Mutating a nanobody against a DUF4240 domain

The surface this nanobody covers is a mostly helical patch of a DUF4240 domain-containing protein from an unclassified Pseudofrankia, with aromatic side chains lying among charged ones. All structures and outcomes here are computed, and none has been measured.

Target sequence: MDEESWEAWVRRYGLRPAATDLGEVRDMVRAETALGWDADVELMRVGCVQLFNAGALADVLTVWGAKGANFDAHCSIDIQLLCGAGLDEVKTHLWAARAYSEEATKALEYLLECEAAGDFEDFTVERWSRAMADYYETS

Starting nanobody: EVQLVESGGGLVQTGGSLRLSCTASGSISKIDGMGWYRQVPGTQYELVAGIALMGGEKYEDSVKGRFTISRDNAKNTLYLQMNSLKPEDTGMYYCAGVFRGRKELSWGQGTQVTVSS

Numbering is sequential along each chain, with no antibody scheme. Each trial mutates the best binder so far, the incumbent, and the residues a mutated position contacts are always the target's.

Trial 1 is R100N+G101R in CDR3. Arg100 lies against target Tyr110 and Cys114 and forms a salt bridge with Glu113, while Gly101 grazes Tyr110. The variant is a far poorer predicted binder, and no reliable complex emerges. Losing the salt bridge may matter, as may replacing a flexible glycine.

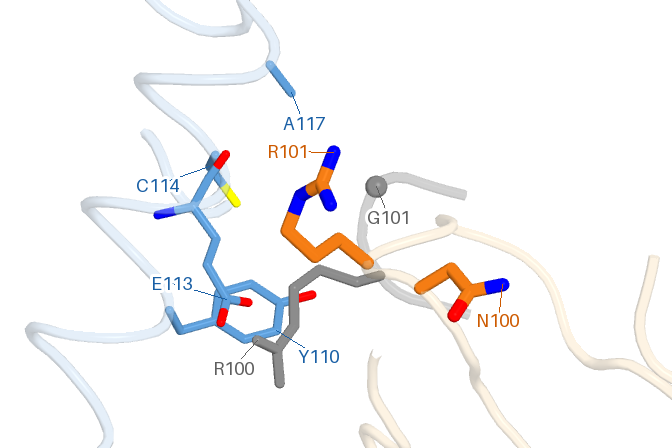
R100N+G101R near Tyr110, Glu113 and Cys114, with old side chains gray, new ones orange and target residues blue. In every panel, a dashed line is a polar contact in that particular model; some don't hold up in repeat predictions, and the text doesn't count them.

Trial 2, K103R+L105I, changes the CDR3 lysine paired with target Asp78 and the leucine resting on Phe71. It is predicted to be beneficial and becomes the incumbent. Both contacts persist, so the gain may come from finer geometry, such as arginine's ability to offer a carboxylate two hydrogen bonds.

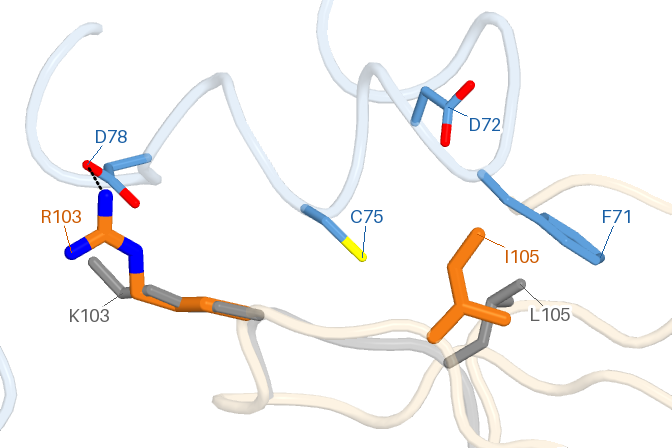
K103R+L105I beside target Phe71 and Asp78.

Trial 3 makes F99H+R100L+I105V in CDR3, where Phe99 brushes target His74, Arg100 pairs with Glu113 and Ile105 meets Phe71. By the model, this variant is much less likely to bind, and its placement is uncertain. Leucine cannot keep the salt bridge, which is one possible cause.

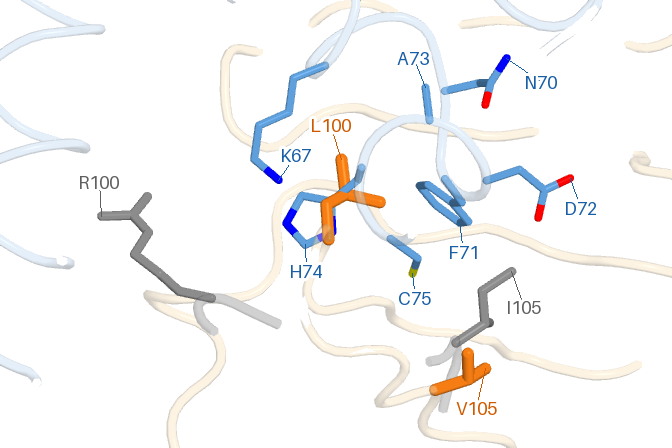
R100L and I105V, overlaid on the earlier pose, with target Phe71, His74 and Cys75.

In trial 4, A52L+V98P, CDR2's Ala52 starts against target Trp37, and CDR3's Val98 against Phe71 and His74. The pair is predicted to destabilize the complex. Both positions keep their partners, but binder Lys30 loses its salt bridge to Glu113, Asp32 its hydrogen bond to Tyr110, and Leu53 its contact with Trp64. Proline's constrained backbone may shift how the binder sits.

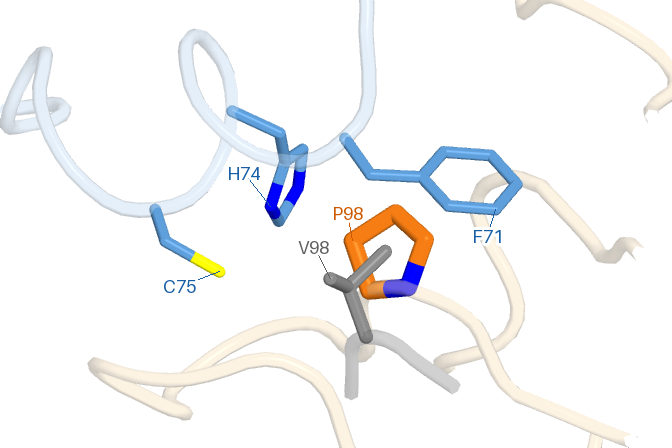
V98P beside target Phe71, His74 and Cys75.

Trial 5, A52F+R102I, replaces that alanine and a CDR3 arginine that skims target His74 and Cys75. The predicted effect is about neutral. Phe52 reaches target Gly68 through Phe71 and His74, and Ile102 grazes Cys75. However, binder Leu53 leaves Trp64 and Gly68, and binder Tyr37 leaves Phe71, so gains and losses may cancel.

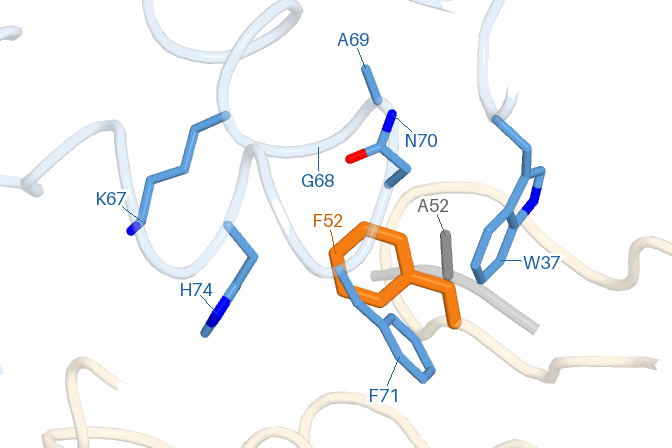
A52F among target Trp37, Gly68, Phe71 and His74.

Trial 6 is A96L, at a CDR3 alanine in marginal contact with target Phe71. It is predicted to be strongly deleterious, leaving no dependable pose. There is probably too little room for leucine at the base of the loop.

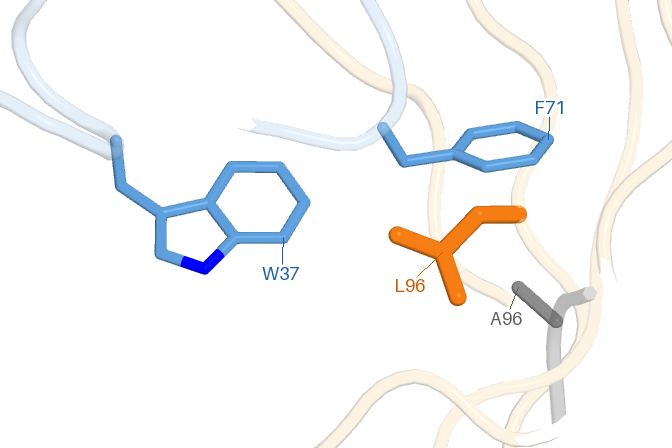
A96L with target Trp37 and Phe71.

Trial 7, A52V+M54L+V98M, alters Ala52 on target Trp37, CDR2's Met54 on Trp64 and Gly68, and Val98 on Phe71 and His74. The result is a much poorer predicted binder that cannot be placed reliably. All three stay hydrophobic, which suggests a problem of shape.

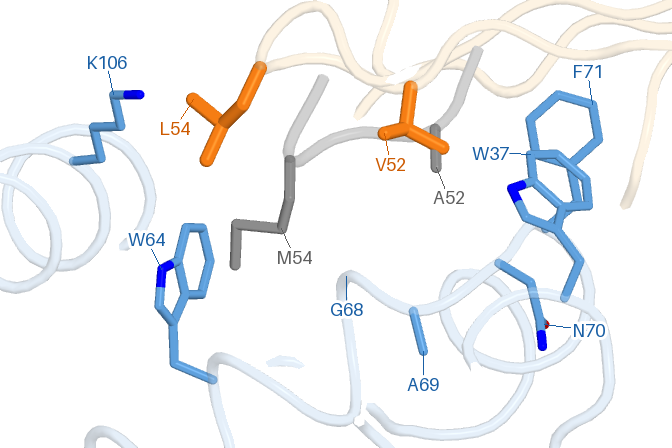
A52V and M54L, overlaid on the earlier pose, near target Trp37, Trp64 and Gly68.

Trial 8 makes A52L alone, at the alanine touching target Trp37. It is predicted to stabilize the complex and is carried forward. Leu52 settles on Asn70 and Phe71, binder Met54 adds Lys67 and His74, and binder Ala96 closes on Phe71. This packing apparently outweighs the loss of binder Leu53's contacts with Trp64 and Gly68 and binder Lys58's salt bridge to Asp38. It also points to V98P as the liability in trial 4.

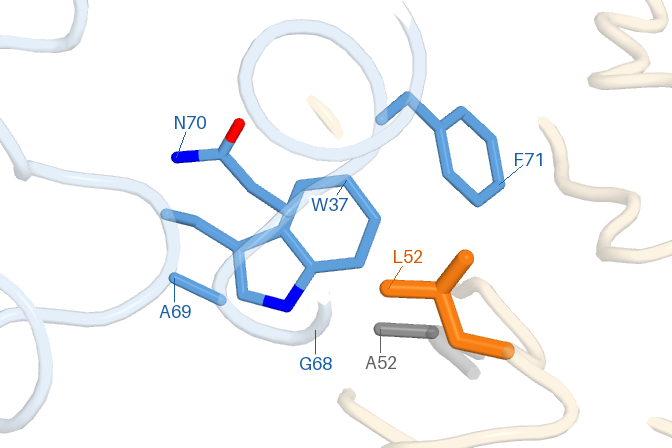
A52L near target Trp37, Asn70 and Phe71.

Trial 9, G33A+L53R+R100Y, spans all three CDRs. Gly33 and Leu53 lightly touch target Phe71 and Tyr110 respectively, while Arg100 holds Tyr110 and Glu113. Binding becomes far less likely, by the model, with no trustworthy pose. The lost salt bridge is again a suspect, though crowding at either other site could contribute.

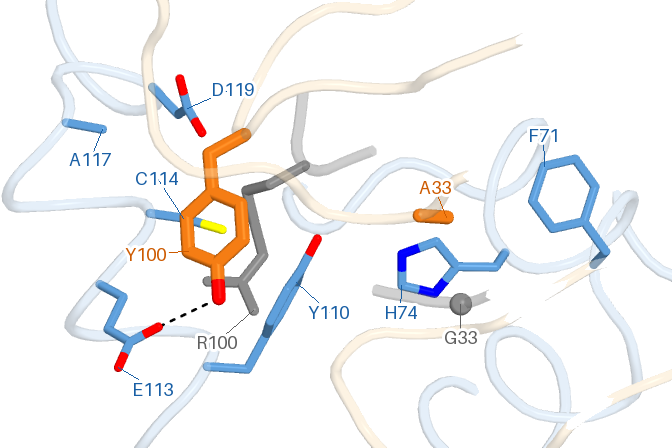
G33A and R100Y with target Phe71, Tyr110 and Glu113.

Trial 10 is D32M+R100H+E104M. CDR1's Asp32 hydrogen bonds to target His74 and Tyr110, Arg100 pairs with Glu113, and Glu104 just reaches Cys75. The set is predicted to be highly deleterious, and the interface is unresolved. Removing two polar anchors together is a plausible reason.

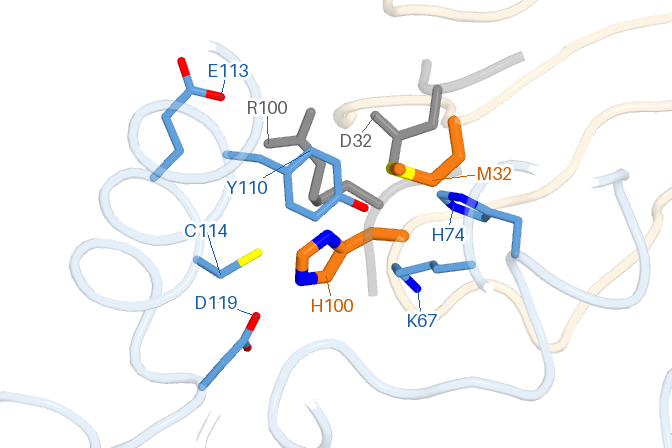
D32M and R100H, overlaid on the earlier pose, near target His74, Tyr110 and Glu113.

Trial 11 makes L52F+M54G+E57I in CDR2. Leu52 contacts target Asn70 and Phe71, Met54 covers Trp64, Lys67, Gly68 and His74, and Glu57 has no consistent partner. This is a poorer predicted binder. Phe52 adds Gly68 and His74 and binder Lys58 regains Asp38, but Gly54 only grazes Lys106 and Ile57 finds no steady partner. Binder Asp32, Ala96 and Val98 each lose some packing, which probably compounds the loss of methionine.

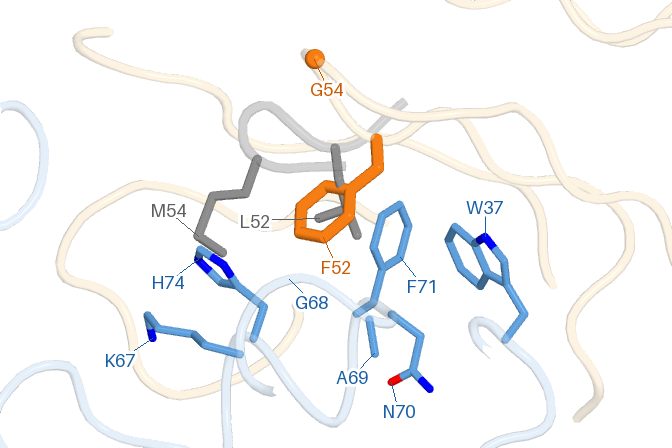
L52F and M54G with target Lys67, Gly68, Phe71 and His74.

Trial 12 isolates M54G, removing the side chain spread over target Trp64, Lys67, Gly68 and His74. The mutation is predicted to destabilize the complex. Glycine makes only a glancing contact with Lys106, so the methionine's packing was probably useful.

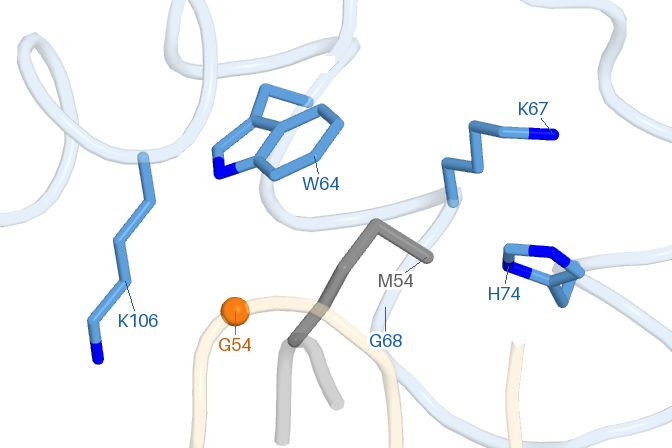
M54G near target Trp64, Lys67, Gly68, His74 and Lys106.

Trial 13, V98P+R103S, replaces the valine on target Phe71, His74 and Cys75 and the arginine paired with Asp78. The model finds it much less likely to bind and gives no convincing pose. Proline was already suspect, and serine cannot supply the salt bridge.

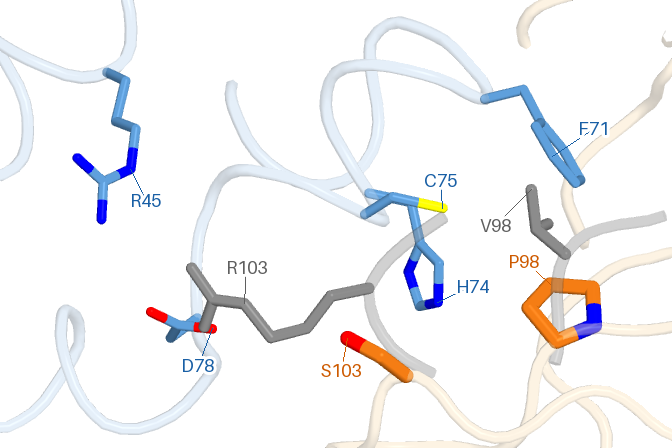
V98P+R103S beside target Phe71, His74, Cys75 and Asp78.

Trial 14 is G35Y+L52F+I105L, around target Phe71, which CDR1's Gly35 brushes and Leu52 and Ile105 press against. It is predicted to be severely deleterious, with no credible complex. Phe52 and Leu105 were each accommodated before, so the bulky tyrosine is the likeliest cause.

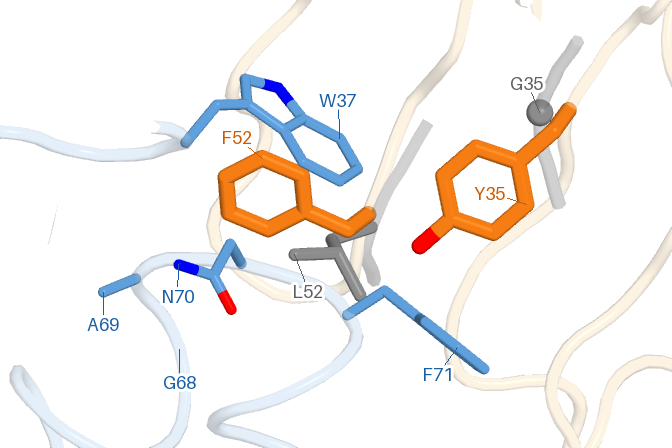
G35Y and L52F near target Trp37, Asn70 and Phe71.

Trial 15, G50D+M54G+G55D, changes CDR2's Met54, on the target's Trp64 patch, along with Gly50 and Gly55, which skim Phe71 and Gly68 respectively. The variant is a better predicted binder and becomes the incumbent. Asp50 hydrogen bonds to Trp37 and lies against it and Phe71. Gly54 grazes Lys106, while Asp55 forms a salt bridge with it despite the nearby negative charge of target Glu103. Binder Leu52 gains Gly68 and His74, Leu53 recovers Trp64, and binder Tyr37 loses Phe71. Since M54G alone was unfavorable, one or both aspartates presumably drive the gain.

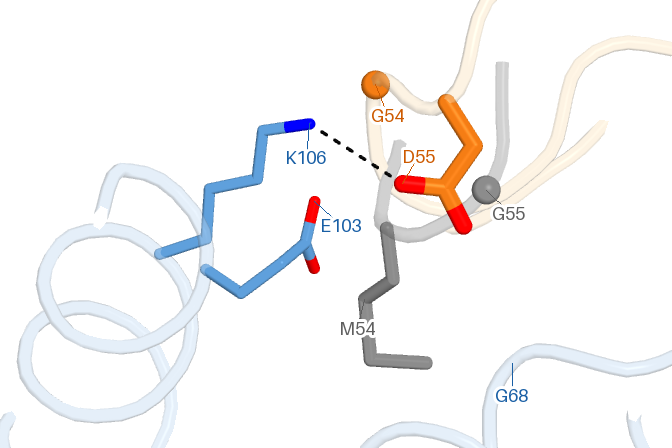
M54G and G55D, with the old binder overlaid on the new pose, near target Gly68, Glu103 and Lys106.

The best design overall carries G50D+A52L+M54G+G55D+K103R+L105I. It is a far better predicted binder than the start, with a confidently modelled interface.

Final sequence: EVQLVESGGGLVQTGGSLRLSCTASGSISKIDGMGWYRQVPGTQYELVADILLGDGEKYEDSVKGRFTISRDNAKNTLYLQMNSLKPEDTGMYYCAGVFRGRREISWGQGTQVTVSS

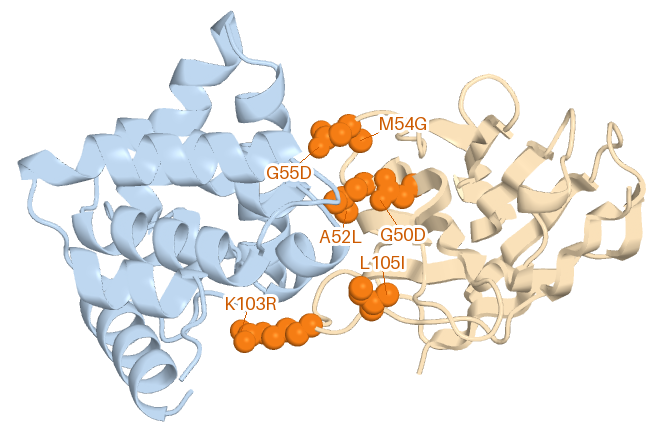
The final complex, with the target pale blue, the binder pale orange and side chains that differ from the start as orange spheres.

For this target, the predictions favor medium-sized aliphatic side chains around Phe71, supplied by binder Leu52, Val98 and Ile105, with binder Leu53 on Trp64, His74 and Tyr110 and framework Leu47 on Trp37. Around that core they favor matched polar partners: binder Asp32 for His74 and Tyr110, Lys30 and Arg100 for Glu113, and Arg103 for Asp78. Binder Asp50 for Trp37 and Asp55 for Lys106 also fit, though they were only tried together.

The predictions argue against leucine at binder position 96, proline at 98, probably bulk at 35, and removing Met54 without compensating contacts. Arg100 looks worth keeping: it was never mutated alone, but every variant without it is a far poorer predicted binder.